# A nanobody against acyl carrier protein phosphodiesterase

We start with a 124-residue nanobody that lays its three CDR loops, and some of its framework, against a helical stretch of its target, the acyl carrier protein phosphodiesterase of Roseimaritima multifibrata. Every structure and binding effect I describe is computed, not measured.

The target: MVERLNYLSHAYLYLDHPYFVAGLAIPDWLSMADRKVRVRSQAAEPWLASEDPRIRQIACGIMRHHEDDRWFHQSRLFVELNLQFALQLRTELPGDDGFRPSFLGHILIELLLDAELIHEDPARVDQYYNCLGHLSPEFVEKTVNAMVPRQTDRLQPLLPRFIAERFLPDYLDNERLWFRLNQIMNRVGLPRLPESLVPWLGEARRSVASARSSLLSSGLPQSKFNP

The starting binder: QVQLQESGGGLVQAGGSLRLSCAASGRTSSIYVMGWFRQAPGKEREFVATVPWSVGGTVYADFVKGRFTLSRDNAKNMVYLQMNSLKPEDTAVYYCGALVLLDRDDIGNFRIYWGQGTQVTVSS

Co-folded model of the target and the binder:
Amino acid sequence: MVERLNYLSHAYLYLDHPYFVAGLAIPDWLSMADRKVRVRSQAAEPWLASEDPRIRQIACGIMRHHEDDRWFHQSRLFVELNLQFALQLRTELPGDDGFRPSFLGHILIELLLDAELIHEDPARVDQYYNCLGHLSPEFVEKTVNAMVPRQTDRLQPLLPRFIAERFLPDYLDNERLWFRLNQIMNRVGLPRLPESLVPWLGEARRSVASARSSLLSSGLPQSKFNP
Amino acid sequence: QVQLQESGGGLVQAGGSLRLSCAASGRTSSIYVMGWFRQAPGKEREFVATVPWSVGGTVYADFVKGRFTLSRDNAKNMVYLQMNSLKPEDTAVYYCGALVLLDRDDIGNFRIYWGQGTQVTVSS
Repeated sequence: MVERLNYLSHAYLYLDHPYFVAGLAIPDWLSMADRKVRVRSQAAEPWLASEDPRIRQIACGIMRHHEDDRWFHQSRLFVELNLQFALQLRTELPGDDGFRPSFLGHILIELLLDAELIHEDPARVDQYYNCLGHLSPEFVEKTVNAMVPRQTDRLQPLLPRFIAERFLPDYLDNERLWFRLNQIMNRVGLPRLPESLVPWLGEARRSVASARSSLLSSGLPQSKFNP
Repeated sequence: QVQLQESGGGLVQAGGSLRLSCAASGRTSSIYVMGWFRQAPGKEREFVATVPWSVGGTVYADFVKGRFTLSRDNAKNMVYLQMNSLKPEDTAVYYCGALVLLDRDDIGNFRIYWGQGTQVTVSS
């Protein structure tokens, strides 16, 4: 099961550090670009000592990504909200199909956290994509390939497409969120979500919004992995 | 084991109000979500309102339309459902439910404990 805090939730406090932000995103970028390649903390850790500050920042961001995900998903508040959404999705979705309500609830919390961060300050999403625009996609791929035993040539072409597709703002609108959720469902081989779910996405959005501060701050430990 | 005890049901005229209570006992530290569900004759049990145990963010079924309010008292392990502007279609057995997780690393393997139910009948 893919575990992740979403892109903006990892990065929004650090948008003036492009290579750190890249490190925060790389594990998720790889899951989209090349599932045979993964960069775990153990692979990135030796590179914290690199003489190249860009490599140090990428390594630090990768370490922080995994720390954030571990800590966030272990929090009682995340588990409570995930279970609440899983229960509600069982009642909102038709039949007894394999919609995997716990998985969908997990994804929805993460997407709606990014949506709430954009709603609070719309400049965040522009800053995020502008920050990524400072990256050298070739350098990012080369750096990742130095950390892992299996090489990838799919990360470099992903970065411009990720920036160009600019899907994070779509999470602010329930119809567009439903569309993006269905892209995820299709990618993982799960049934298409019915349009009748759209009103409930509004309820889920309000729940995440009310829990936003607790989910992102009260459960977050003091990290040693900073830019 | 979690035990749930509902109270507060009864017969009320349309437009009236009732307040349901649910007391949780036993291993209450394993409760992550609590709430109310209902089952009308010949229908499946449906969600009414739920709340995460530690954080706010109560969620209501669409048919509630602001008529019901769920509240909780964590110190007493209680949840309440204030039901106002009751309609005949609200007639059902109302169940308190508690979502329990035994292993935090296996969120998909949760269990639901139910109370015995309390009858709510709304007459015209």

Numbering runs sequentially along each chain, with no antibody scheme. The backbone of CDR1 hydrogen-bonds to the target's R76, and CDR2 forms hydrogen bonds with its E80 and Q84. CDR3 covers the target's L83 and, helped by framework F37, its L87. Each variant is made from the best design so far, which I call the baseline.

## Around the target's L83 and E80

Take F110M. This CDR3 phenylalanine rests on the target's L83, A86 and R90. As a result of the edit, predicted affinity decreases. The variant has no reliable pose, so I can only suggest that flexible methionine fits this spot less well. We keep F110.

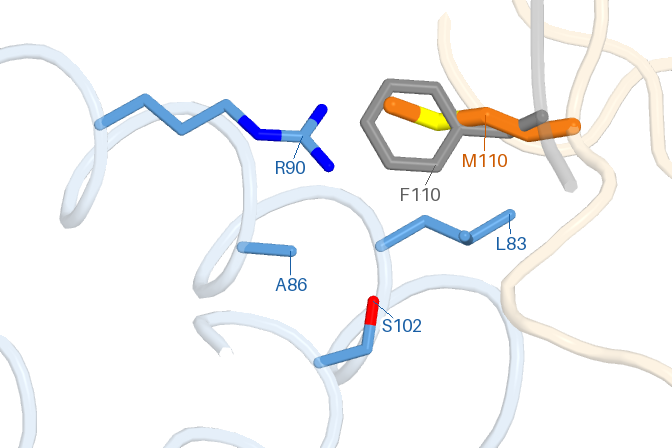
F110M beside target L83, A86, R90 and S102, with the old side chain gray, the new one orange and target residues blue. Throughout, dashed lines are the polar contacts of just the one model drawn; the description keeps to bonds found in a majority of the models.

Now pair P52L with L101P. In CDR2, P52 touches the target's E80 and Q84, while in CDR3, L101 touches its L83. The modelled complex binds far more tightly than the baseline, and both edits carry forward. L52 now also reaches target L81, and the binder's P101 lies against target V79, although hydrogen bonds from binder T50 to target Q88 and from binder S54 to target R76 disappear. Leucine may bury more nonpolar surface and proline may stiffen CDR3, but I cannot divide the credit.

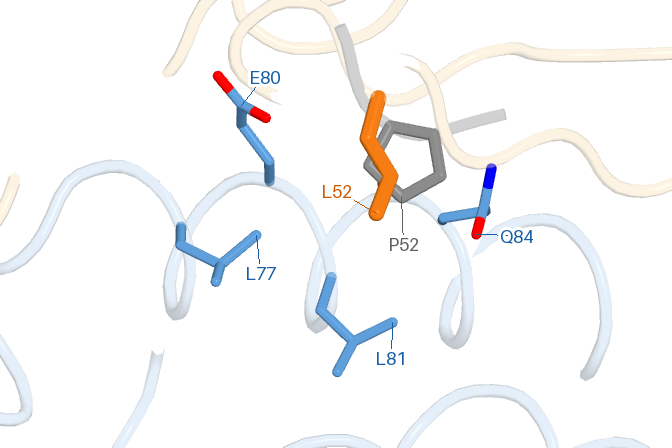
P52L with target L77, E80, L81 and Q84.

Y32W enlarges a CDR1 ring that lies across the target's R76, V79, E80 and L83. Swapped into the baseline, it severely impairs predicted binding. No dependable pose emerges; perhaps the indole is too bulky to sit against the helix.

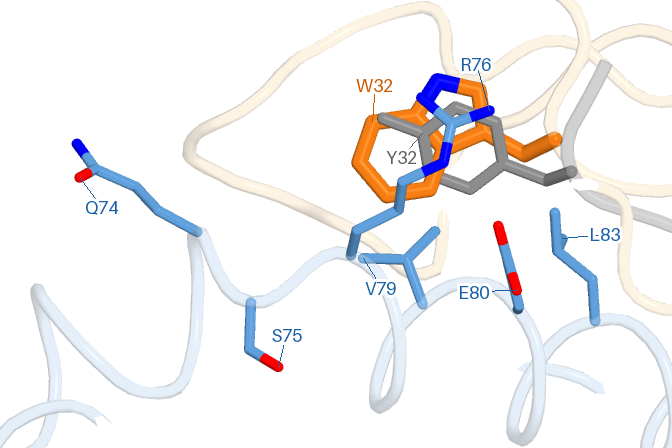
Y32W with target Q74, S75, R76, V79, E80 and L83.

Next come I31L, V33W and S54T together. The backbone of I31 bonds to target R76, V33 contacts target E80 and L83, and S54 hydrogen-bonds to that same E80 through both backbone and hydroxyl. The prediction is that this trio greatly weakens binding. The new contacts are uncertain. Tryptophan could crowd a valine-sized space, but either subtler edit could matter too.

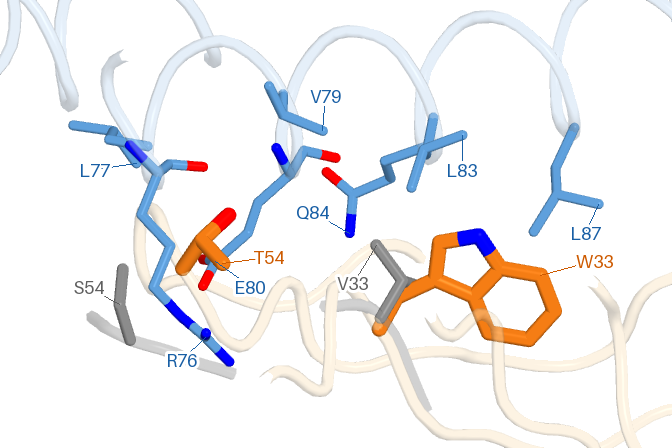
V33W and S54T laid onto the earlier pose, near target R76, E80, L83 and Q84.

V33N and F110Q put amides at two positions that touch target L83, with V33 also meeting the target's E80 and F110 its R90. Compared with the baseline, the pair produces much looser computed binding. The binder cannot be placed reliably, and I suspect that polar groups make a poor cover for the target's leucine.

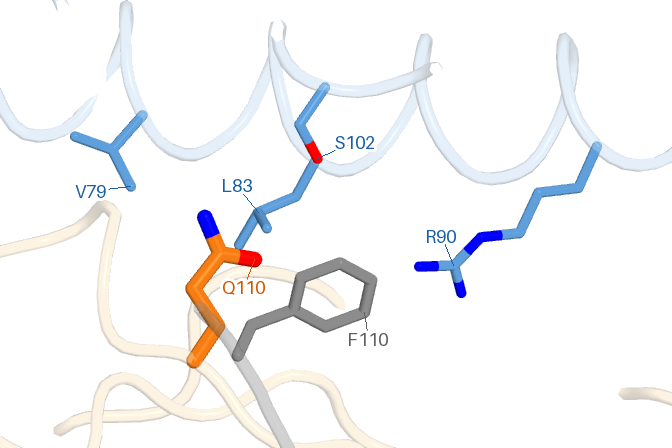
F110Q laid onto the earlier pose, near target V79, L83, R90 and S102.

## CDR2 along the helix

S54F on its own replaces the hydroxyl that bonds to target E80 with a phenyl ring. As a result, predicted affinity falls sharply. There is no trustworthy structure to inspect, but the ring cannot donate that hydrogen bond and may also be too large.

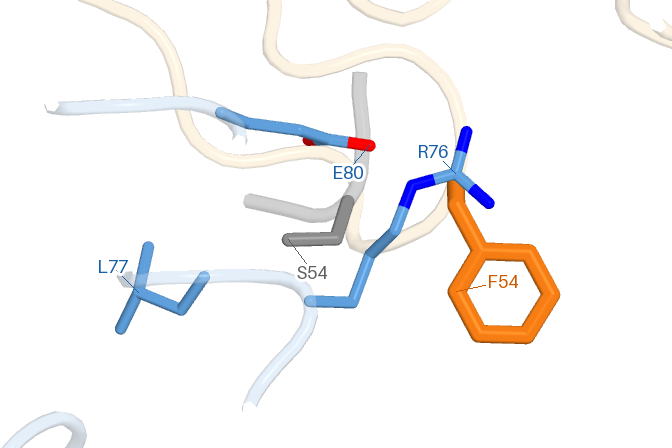
S54F with target R76, L77 and E80.

Further along, V59N changes a valine that leans on the target's Q84 and Q88. This variant is expected to bind far less tightly than the baseline. Its pose is unresolved. An amide near two glutamines sounds attractive, but it may pay for shedding water without finding a well-aligned partner.

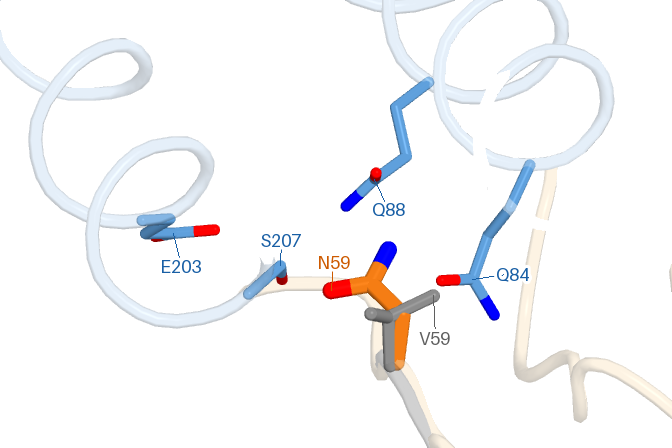
V59N laid onto the earlier pose, near target Q84, Q88, E203 and S207.

## The face from target R76 to R90

Consider Y32F, I107V and G108D together. Y32 spans the target's R76, V79, E80 and L83, I107 touches its V79, N82 and L83, and G108 only grazes its S102. Introduced into the baseline, these edits boost predicted binding, and we keep all three. F32 gives up target L83, while V107 trades target V79 for S102. D108 makes a salt bridge with target R90, hydrogen-bonds to the target's R90 and S102, and touches the target's P101. The new charge pair is a plausible explanation, though no variant isolates it.

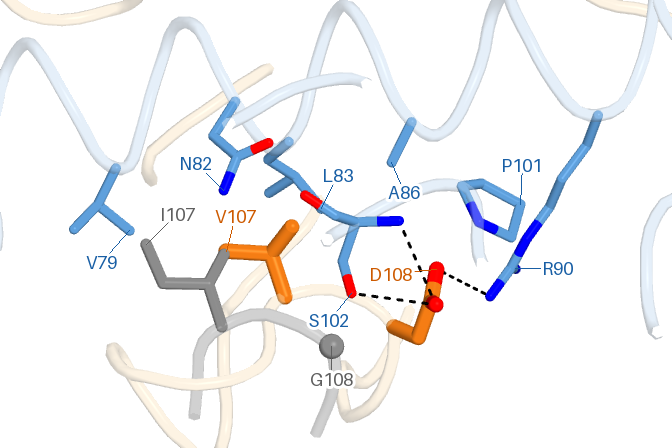
I107V and G108D with target V79, N82, L83, R90, P101 and S102.

I31Q alters a CDR1 residue whose only steady contact is a backbone hydrogen bond to target R76. The computed result is that it weakens binding a great deal. No clear pose remains, and the contacts don't explain the loss, since glutamine has the same backbone. Isoleucine may help shape the loop.

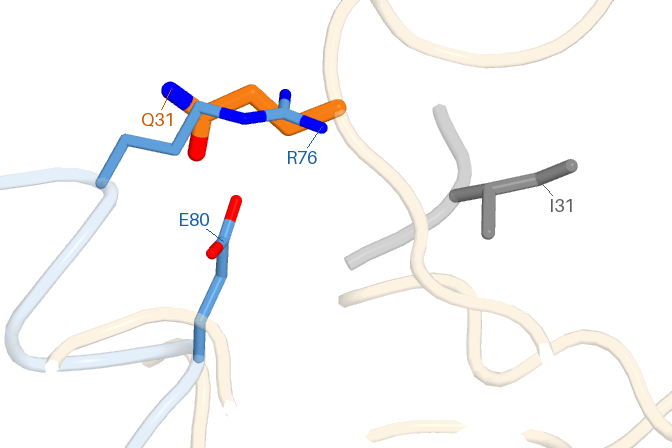
I31Q laid onto the earlier pose, near target R76 and E80.

Now combine S54V with L99Y. S54 bonds to target E80, and L99 in CDR3 sits on target L83 and L87. Against the baseline, these edits produce far looser predicted binding. V54 touches target R76 and E80 and keeps its backbone bond, but the hydroxyl's bond is gone. Y99 still meets both leucines, yet framework F37 and F47 lose target L87 and Q88, and D108 loses a hydrogen bond to target S102. The missing hydroxyl, a tyrosine nudging the framework away, or both could be responsible.

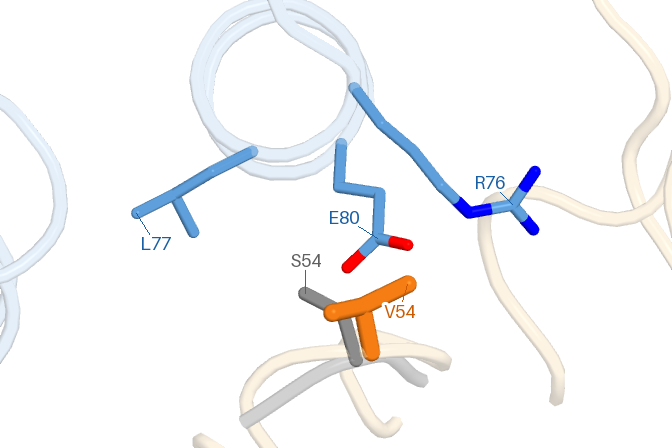
S54V with target R76, L77 and E80.

V51P, S54Y and V59Q all fall in CDR2, where V51 brushes target Q84, S54 holds target E80, and V59 contacts target Q84 and Q88. With these edits, modelled affinity drops steeply. The variant has no convincing placement. Proline could distort the strand, but the other edits are suspects too.

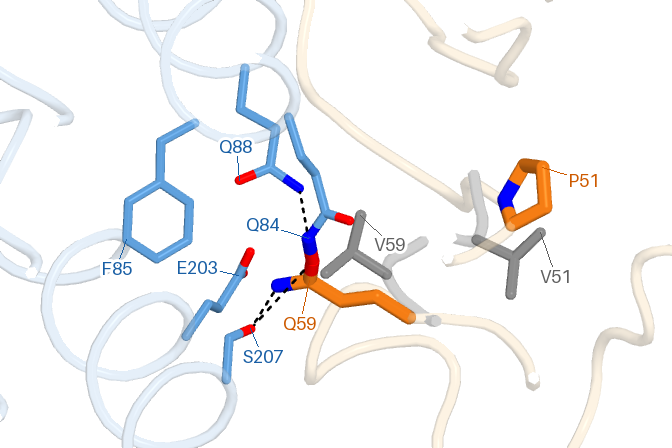
V59Q and V51P with target Q84, F85, Q88, E203 and S207.

## The flanks of the interface

V107Y puts a large ring where the binder's valine touches target N82, L83 and S102. The predicted complex binds about as tightly as the baseline, so valine stays. Tyrosine hydrogen-bonds to the backbone of target H73, contacts the target's F78 and V79, and bonds to its S102 through the main chain. Binder R104 meanwhile loses target V79. Apparently one set of contacts replaces another of similar worth.

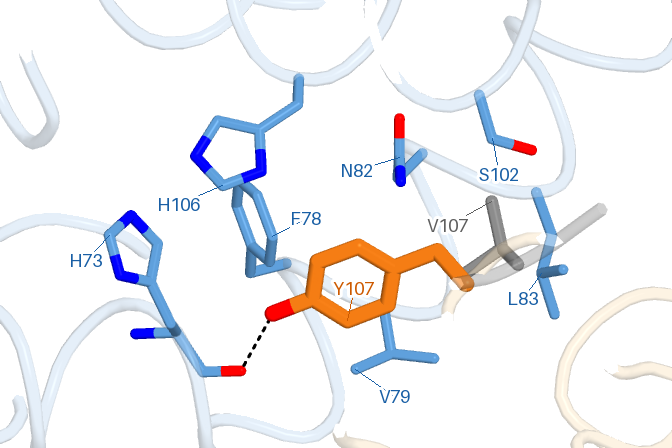
V107Y with target H73, F78, V79, N82, L83 and S102.

V59A trims the valine lying against target Q84 and Q88. Swapped into the baseline, it leaves computed binding essentially unaltered, and we retain V59. Alanine still touches both glutamines. Set beside V59N, this suggests that nonpolar character matters more here than filling the space.

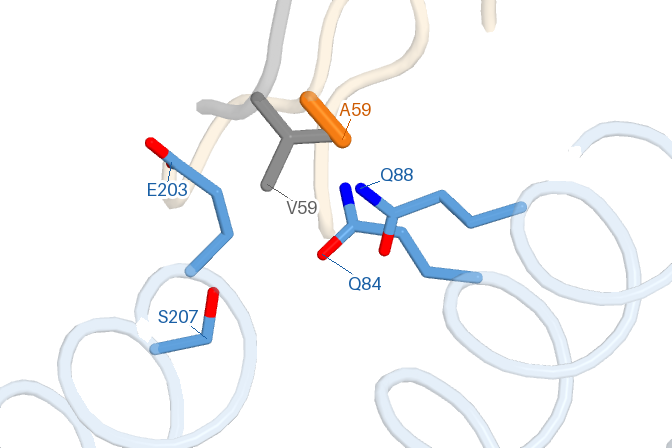
V59A with target Q84, Q88, E203 and S207.

F110L removes the ring that rests on target L83 and R90. The prediction is that it strengthens binding, so leucine joins the baseline. Yet L110 only skims target L83, and binder D108 loses its packing against target S102 and its bond to that residue's backbone. These contacts don't explain the gain. Leucine is smaller than phenylalanine and less flexible than methionine, which might help, though methionine was tried in a different background.

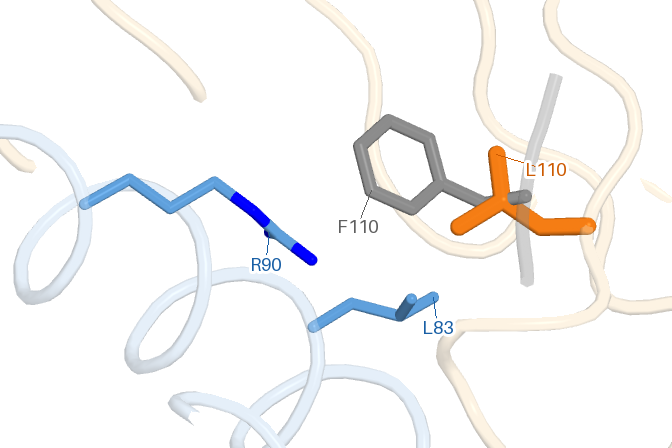
F110L with target L83 and R90.

## The loops over target R76 and E80

S54Y, now alone, exchanges the serine bonded to target E80 for a much longer hydroxyl-bearing residue. Compared with the baseline, it produces much looser predicted binding. No pose is well supported. I infer that a hydroxyl must sit close to the backbone to be useful here.

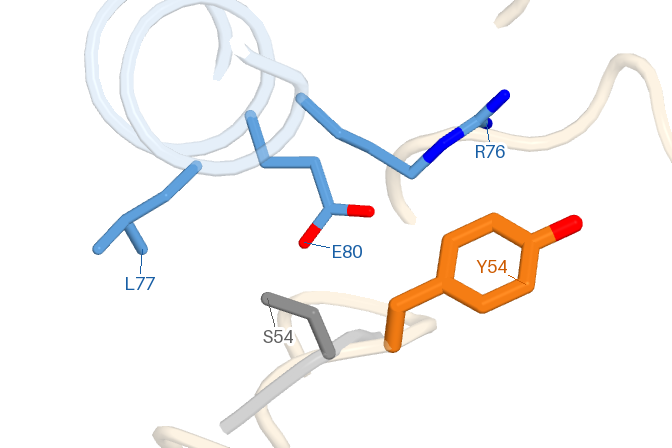
S54Y with target R76, L77 and E80.

Take S30G, W53G and S54E together. S30 has no lasting target contact, while S54 and the backbone of W53 bond to target E80. As a result of these edits, computed affinity decreases greatly. The geometry is uncertain, but glutamate could repel the target's carboxylate, and the glycines could slacken the loops.

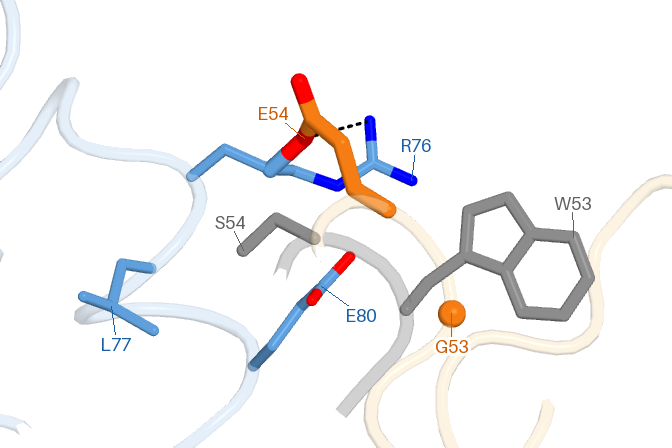
S54E and W53G with target R76, L77 and E80.

F32V with S54Q shrinks the residue covering target R76, V79 and E80 and lengthens the one bonded to that glutamate. This variant is predicted to bind far less tightly than the baseline. It finds no reliable pose, possibly because it loses both the ring's packing and the short hydrogen-bond donor.

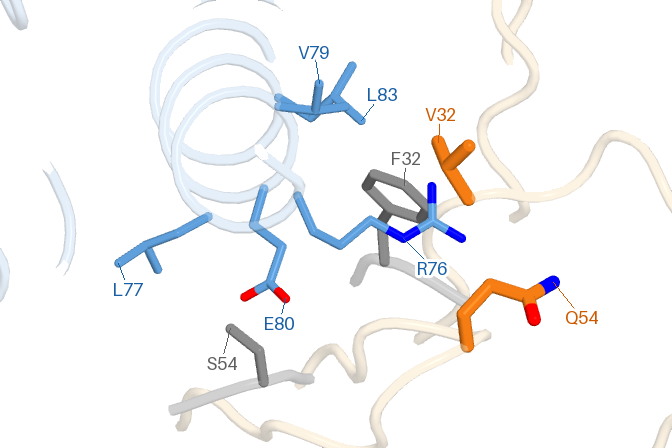
F32V and S54Q with target R76, L77, V79, E80 and L83.

## The whole interface

The best design carries Y32F, P52L, L101P, I107V, G108D and F110L. It is predicted to bind far better than the start, with a confidently modelled interface.

Its sequence: QVQLQESGGGLVQAGGSLRLSCAASGRTSSIFVMGWFRQAPGKEREFVATVLWSVGGTVYADFVKGRFTLSRDNAKNMVYLQMNSLKPEDTAVYYCGALVPLDRDDVDNLRIYWGQGTQVTVSS

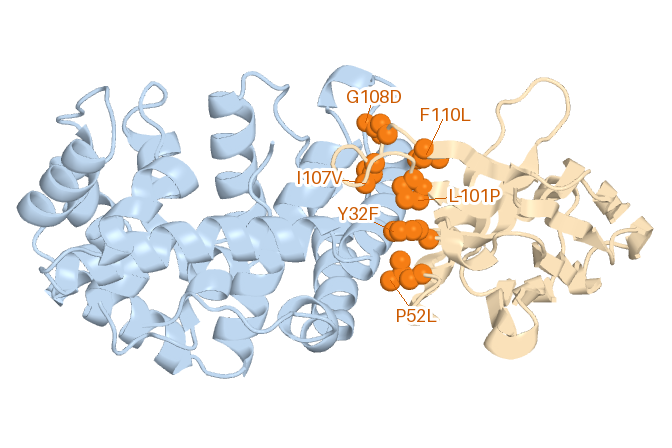
The final complex, with the target pale blue, the binder pale orange and side chains that differ from the start as orange spheres.

So what does this target want? The predictions favor a binder that hydrogen-bonds to the target's R76 through the CDR1 backbone and to its E80 and Q84 through CDR2, with serine at binder position 54. Every variant replacing that serine fares much worse, although only phenylalanine and tyrosine were tried alone.

They also favor nonpolar cover for the target's V79, L81, L83 and L87, supplied by the binder's F32, V33, F37, L52, L99 and P101. An aspartate at binder position 108 faces target R90, though, like F32, L52 and P101, it arrives with other edits. Elsewhere in the binder, the predictions prefer isoleucine at 31, a small nonpolar residue at 59 and leucine at 110, while 107 accepts valine or tyrosine. They argue against tryptophan at 32, aromatic rings at 54, amides at 31 or 59, and methionine at 110.